The target is a MobA/VirD2-like nuclease domain-containing protein from Enterobacterales.

Target sequence: MKGMQKIKRGKSFAGVAQYALKPGAHHKCDPVVIGGNMLGDSALELVAEFDRSKQLRPDVQKPIWHNSLRLPQGESLTNEQWKRIADDYMKRMGFGDTHLRCYVLHDDQAGQHIHIIVVV

Starting nanobody, numbered sequentially along the chain: QVQLVESGGGLVQAGGTLKLSCAASGSISGLWSMAWYRQAPGKQRELVASIISNGRTDYADSVKGRFTISKDNAENTLYLRMNSLKPEDTAVYYCKALEIIGDDILAYWGQGTQVTVSS

This is the structural model for those sequences.
Amino acid sequence: MKGMQKIKRGKSFAGVAQYALKPGAHHKCDPVVIGGNMLGDSALELVAEFDRSKQLRPDVQKPIWHNSLRLPQGESLTNEQWKRIADDYMKRMGFGDTHLRCYVLHDDQAGQHIHIIVVV
Amino acid sequence: QVQLVESGGGLVQAGGTLKLSCAASGSISGLWSMAWYRQAPGKQRELVASIISNGRTDYADSVKGRFTISKDNAENTLYLRMNSLKPEDTAVYYCKALEIIGDDILAYWGQGTQVTVSS
């Protein structure tokens, strides 16, 4: 699987989700979930969704993959553009359609970037 | 690095048709996204249409049904076919491409081509 070096062994989904959705000191607006196959749009909702999904195999720890893609300062993309690029990026990295994922957009003074969080 | 050059702009009467081209200096098959933007005098640049690497397209509501984005990987060229042109379509049209290198997205812009739609 491409991008294996970004798998966060021993990291909790809650920790990664809270980090990605935490308001930043340099932000123009709060981080926002703009895509993926999860329904939640807050860290709390995403964590609840993840916990429900792992109840099927509670004895199996699911690794978390996390990456960010940064757009240069002065550039912007719409949420739909970000979502489509992130979806394509996931396919190129070799993730299947059933891996849980969410895309969190940040817009700060250094520009836009997106956090891609995947449950492997 | 990719260089982009637009062509095909001009003066056209309302209801008319134009086809814009954007020639790339290198292969476009590896680019993550290509798009057309436009900027009317005194306004901010706005997205018109985009196409991602898997062929999926998206359009601004104001042009949906009238404009068609397409690309030709063999000719390294992006196109915008504009039908049923209106005076409000008057703008400089820009080609944009996105490339991902590592964790960074790179953006490349053309110089623009003027489209003027007379009533």

All structures and binding effects described here are computed predictions, not experimental results.

## Design 1: S53->R and D103->N

Mutating S53->R in CDR2 and D103->N in CDR3 gives a predicted gain over the starting nanobody. S53 hydrogen bonds to target D88 and R92, whereas R53 lies against R92 despite their shared positive charge. N103 gives up the salt bridge to target K6 but keeps the hydrogen bond to N67 and the backbone pairing with R70.

The contacts offer no clear reason for the gain, and neither mutation can be credited alone. Both are kept, and this becomes the parent sequence, the basis for further mutations.

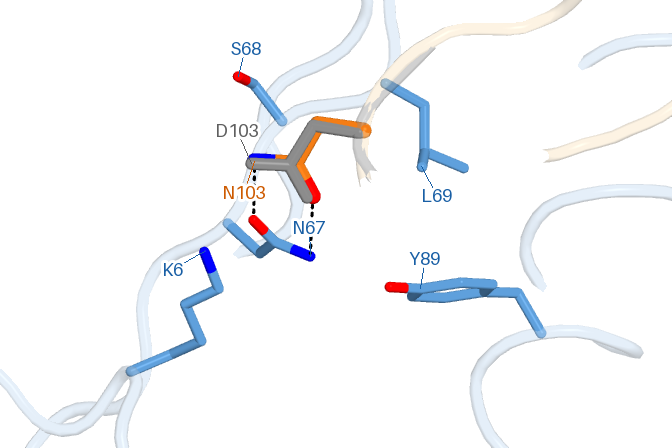
D103->N near target K6, N67, S68 and L69, with the old side chain gray, the new one orange and target residues blue. The close-ups each come from a single predicted structure, whose polar contacts are dashed; some don't hold up in repeat predictions, and the text doesn't count them.

## Design 2: R56->P and I105->Y

With R56->P in CDR2 and I105->Y in CDR3, the nanobody ranks far worse, and no reliable binding pose emerges. In the parent, R56 rests on target R84, while I105 nestles among target L69, R70, L71 and W82 and pairs its backbone with R70. Tyrosine may be too large for that site, or proline may distort CDR2. Both are discarded.

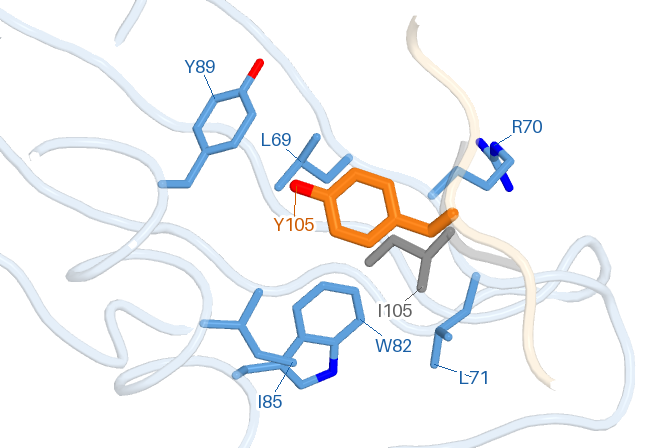
I105->Y laid onto the parent's pose, among target L69, R70, L71 and W82.

## Design 3: R56->W and D104->E

R56->W and the CDR3 mutation D104->E leave the ranking essentially unchanged. W56 removes a positive charge beside target R84 and packs against both R84 and E80. Position 104 only grazes target R70 with either side chain. Elsewhere, binder R53 gains a salt bridge to target D88, while binder D58 loses one to R84. These changes may cancel out, and the parent sequence stays.

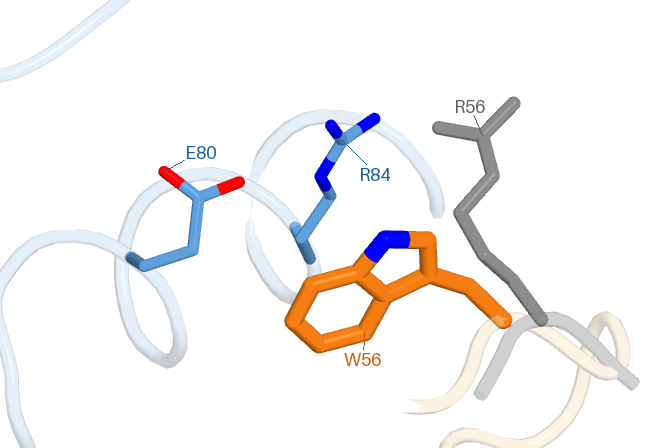
R56->W beside target E80 and R84.

## Design 4: N54->S and R56->I

The CDR2 pair N54->S and R56->I ranks better than the parent sequence. Position 54 just brushes target D88 before and after. I56 still packs on target R84, but without placing like charges together.

Relief of repulsion is a plausible contributor, though tryptophan also removed that charge without a net gain. Isoleucine may fit better, since no loss of the salt bridge from binder D58 accompanies it, but N54->S could also matter. Both mutations enter the parent sequence.

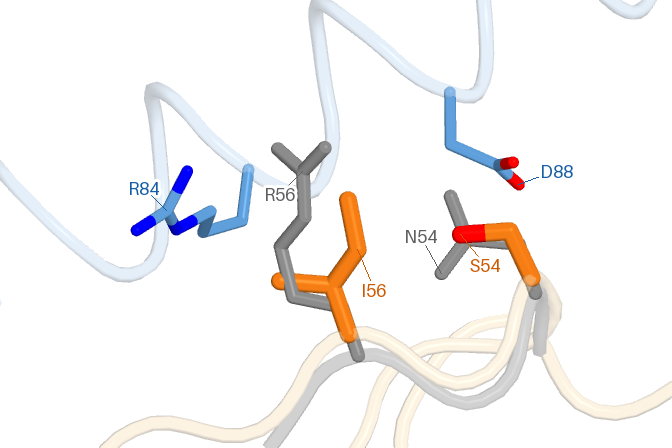
R56->I and N54->S with target R84 and D88.

## Design 5: I52->R and I105->E

A large predicted loss follows I52->R in CDR2 and I105->E, and the complex cannot be modelled with confidence. The parent's I52 packs on target R84, so arginine here would bring positive charges together. Glutamate at 105 would push a charge against hydrophobic target L69, L71 and W82, where shedding its water is costly. Either could explain the result, and neither is kept.

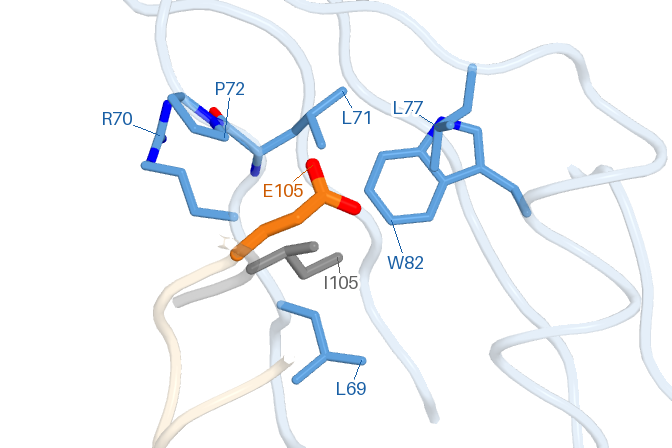
I105->E laid onto the parent's pose, near target L69, R70, L71 and W82.

## Design 6: S54->H and A107->Y

Combining S54->H with A107->Y in CDR3 ranks far worse and leaves the binding pose uncertain. In the parent, S54 is marginal to the interface, but A107 sits directly against target E75. A tyrosine ring in place of a methyl group may crowd that target loop, although histidine's part is unknown. The parent is retained.

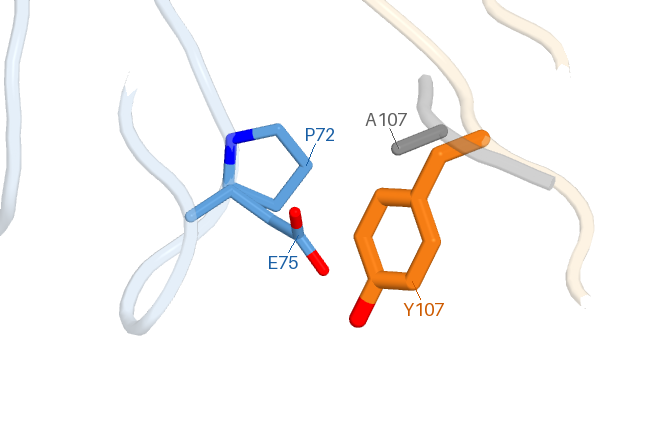
A107->Y next to target P72 and E75.

## Design 7: S54->G and A107->G

Changing the same positions with S54->G and A107->G produces a large predicted loss. G54 has no stable contact, and G107 leaves target E75 and only skims P72. The effect spreads: binder framework residues Y37 and L47 lose their hydrogen bond and packing, respectively, with target Q81.

Glycine adds backbone flexibility, and the missing methyl at 107 may let the nanobody shift on the target. Both mutations are dropped.

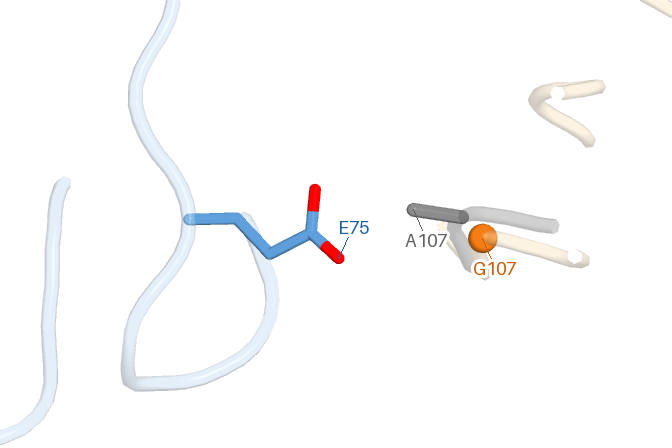
A107->G beside target E75.

## Design 8: S33->G and G102->V

The design carrying S33->G in CDR1 and G102->V in CDR3 ranks far worse. G33 loses serine's faint contact with target I85. V102 approaches target G3 and M4 as well as L69 and Y89, but touches them only lightly.

Meanwhile, binder W32 leaves target Y89 and R92 for R84, and binder I105 picks up I85. This suggests that the loops have rearranged at the expense of W32's original seat. The parent stands.

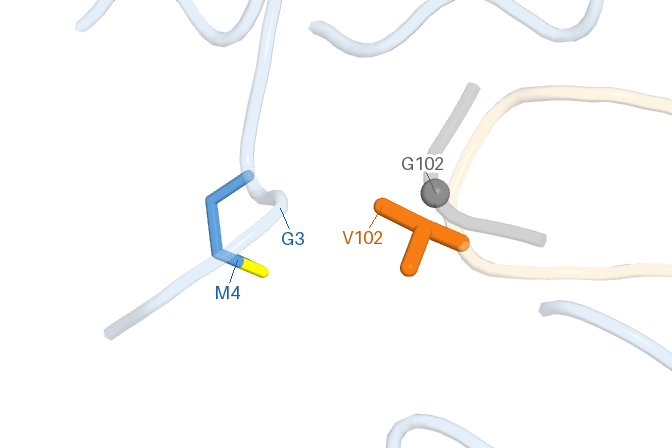
G102->V near target G3 and M4.

## Design 9: I101->R

On its own, I101->R in CDR3 makes no appreciable difference to the ranking. Neither side chain holds a steady contact with the target, which probably explains why so large a chemical change is tolerated. The parent keeps I101.

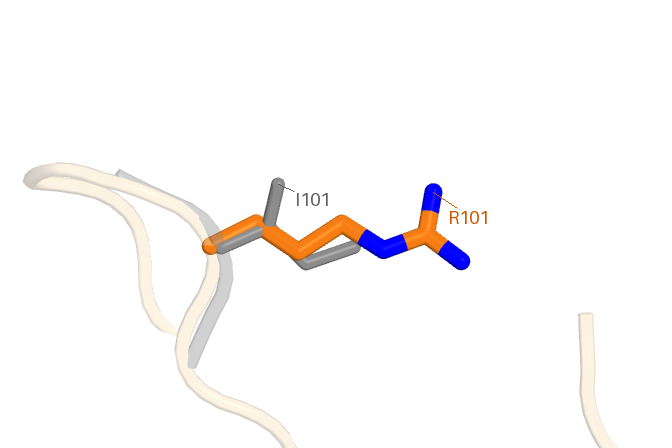
I101->R, with no target residue close enough to be drawn.

## Design 10: W32->L and A107->H

W32->L in CDR1 together with A107->H brings a large predicted loss. Tryptophan's broad ring spans target D88, Y89 and R92, while the smaller leucine reaches only I85. H107 actually adds contacts, packing on target L71, P72 and E75 and hydrogen bonding to E75.

Those additions may not make up for the missing ring, or histidine may itself strain the fit. More contacts need not mean a better design, and neither mutation is carried forward.

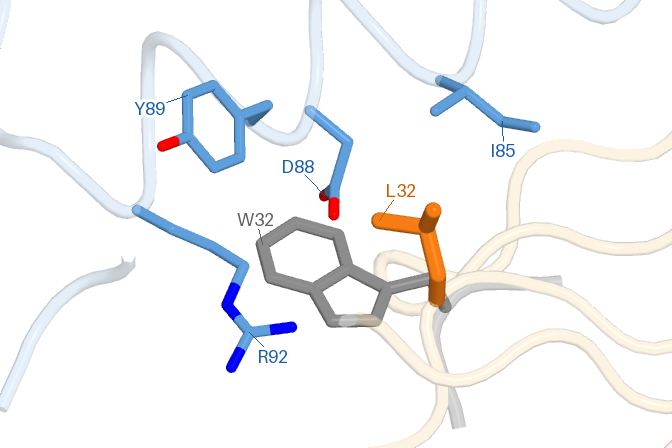
W32->L with target I85, D88, Y89 and R92.

## Design 11: I52->Y

The single mutation I52->Y yields a predicted gain. Isoleucine packs only on target R84, whereas tyrosine covers both R84 and Q81, a helical turn apart. An aromatic ring is well suited to lying along these long polar side chains without adding charge, so broader packing is the likely reason. Because it is the only mutation, Y52 earns the credit, and it joins the parent sequence.

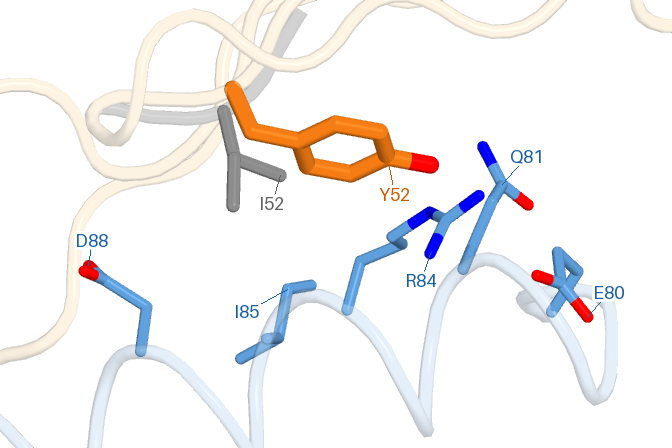
I52->Y beside target E80, Q81, R84, I85 and D88.

## Design 12: N103->T

With N103->T, the design ranks level with the parent sequence. In the parent, N103 hydrogen bonds to target N67 and the backbone of S68. Threonine loses those bonds but preserves the backbone pairing with target R70, suggesting that the side-chain bonds are dispensable. N103 stays.

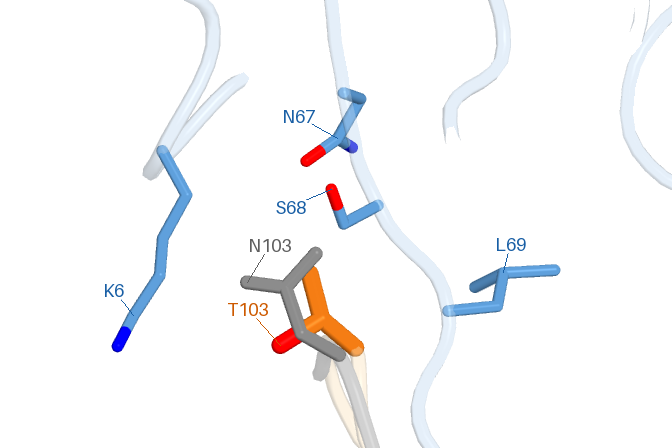
N103->T near target K6, N67, S68 and L69.

## Design 13: Y52->D and I105->R

Introducing Y52->D and I105->R causes a large predicted loss, with no trustworthy pose. Aspartate could in principle pair with target R84, but it gives up the ring that covers Q81 and R84. Arginine would put a long, charged side chain in I105's largely hydrophobic site. Their effects cannot be separated, and the parent is unchanged.

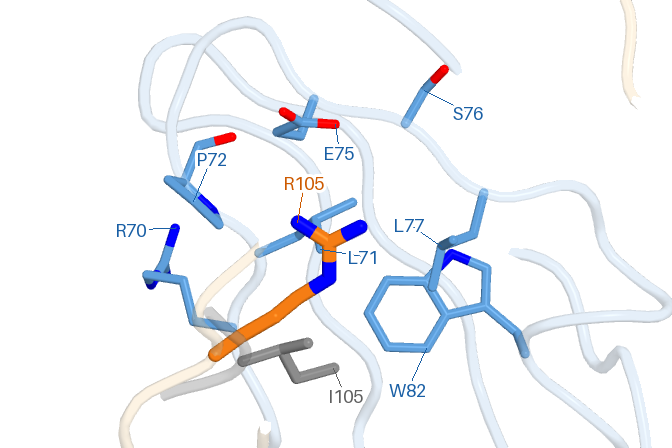
I105->R laid onto the parent's pose, near target R70, L71, E75 and W82.

## Design 14: R53->Y and S54->R

R53->Y plus S54->R ranks about the same as the parent. Y53 keeps the packing on target R92 without the charge conflict, and its backbone hydrogen bonds to D88. R54 forms a salt bridge with target D88 but also presses against the positively charged K91. One repulsion seems to be traded for another, and the pair is not adopted.

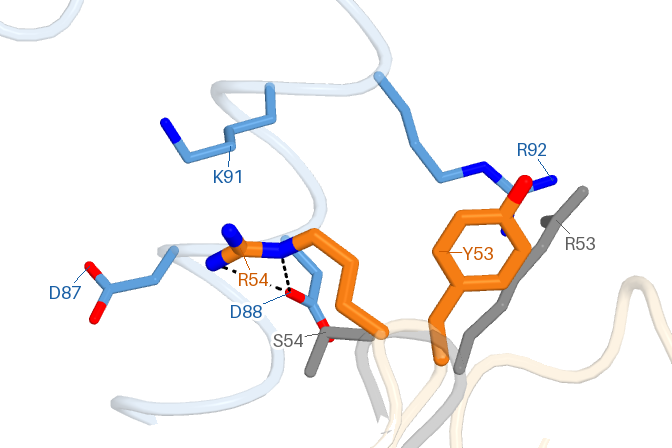
R53->Y and S54->R with target D87, D88, K91 and R92.

## Design 15: I100->V and N103->P

Two CDR3 mutations, I100->V and N103->P, result in a predicted loss. The shorter valine still packs on target Y89 but no longer reaches L69. P103 touches target G3 and keeps the backbone pairing with R70, while losing the hydrogen bonds to N67 and S68.

Threonine lost those same bonds harmlessly, so reduced packing at 100 or proline's rigidity is the likelier cause. Both are set aside.

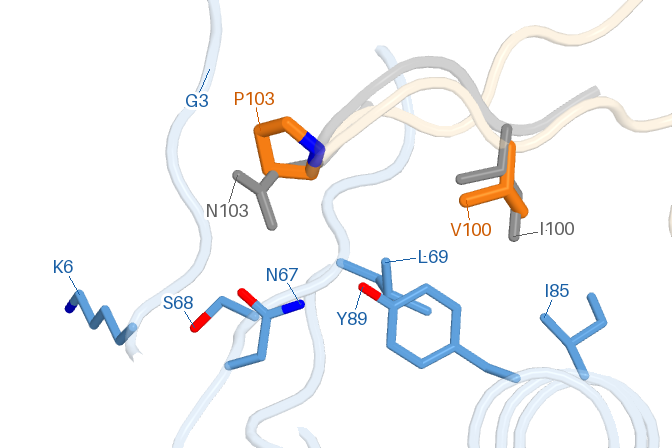
N103->P and I100->V near target G3, N67, S68, L69 and Y89.

## Design 16: R53->Q and D58->Y

The CDR2 combination R53->Q and D58->Y ranks worse. Q53 replaces the like-charge contact with target R92 by a hydrogen bond. Y58 packs on target E80 and ends the repulsion there, but it cannot make aspartate's salt bridge to R84. That bridge may be worth more than the new contacts. The parent remains.

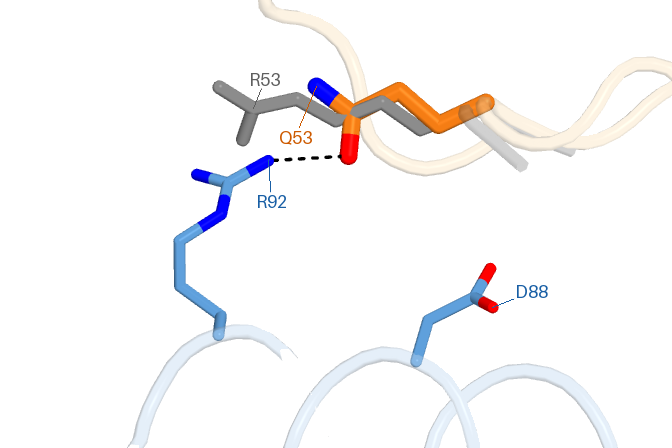
R53->Q with target D88 and R92.

## Design 17: R53->Q

Made alone, R53->Q shows neither a predicted gain nor a loss. Glutamine now only brushes target D88 and R92, so reduced repulsion may be offset by reduced packing. This points to D58->Y as the likely source of the previous loss. The parent keeps R53.

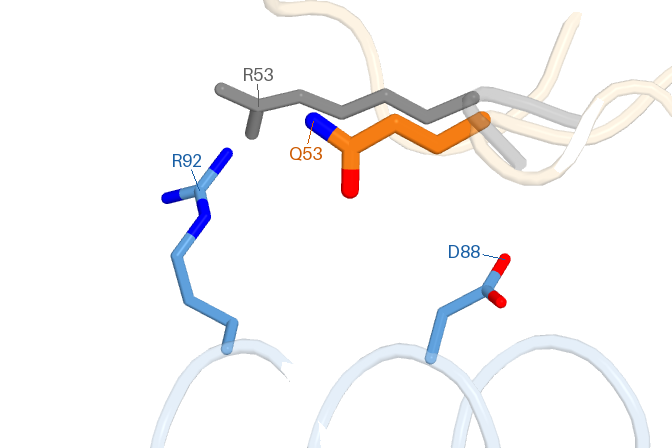
R53->Q beside target D88 and R92.

## The resulting nanobody

The best design overall is design 11, which carries I52->Y, S53->R, N54->S, R56->I and D103->N. It ranks far better than the starting nanobody, and its interface is predicted with confidence.

Final sequence: QVQLVESGGGLVQAGGTLKLSCAASGSISGLWSMAWYRQAPGKQRELVASIYRSGITDYADSVKGRFTISKDNAENTLYLRMNSLKPEDTAVYYCKALEIIGNDILAYWGQGTQVTVSS

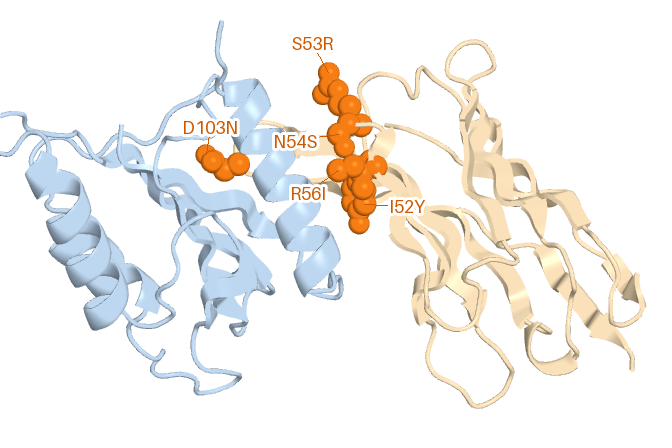
The final complex, with the target pale blue, the binder pale orange and side chains that differ from the start as orange spheres.

## What the target wants from a binder

Along the target helix from E80 to R92, the predictions favor broad packing: binder W32 across D88, Y89 and R92, and Y52 across Q81 and R84. Around target R84, they lean toward an uncharged isoleucine at binder position 56 and an aspartate at 58 for the salt bridge. Binder Y37 and L47 hold Q81.

At the target's strand and adjoining loop, they favor CDR3 backbone pairing with R70 through positions 103 and 105, with isoleucines at 100 and 105 against the hydrophobic patch around L69. Binder L98 covers target L77, while K96, a small A107 and W109 surround E75.

Binder positions 53, 101 and 104 appear tolerant, and 103 accepts asparagine or threonine. The predictions argue against charge or extra bulk at 105, charge at 52, a smaller side chain at 32, glycine or rings at 107, and introduced prolines. These warnings, along with caution about altering S33 or G102, all come from paired mutations, so they are less certain than the preference for tyrosine at 52.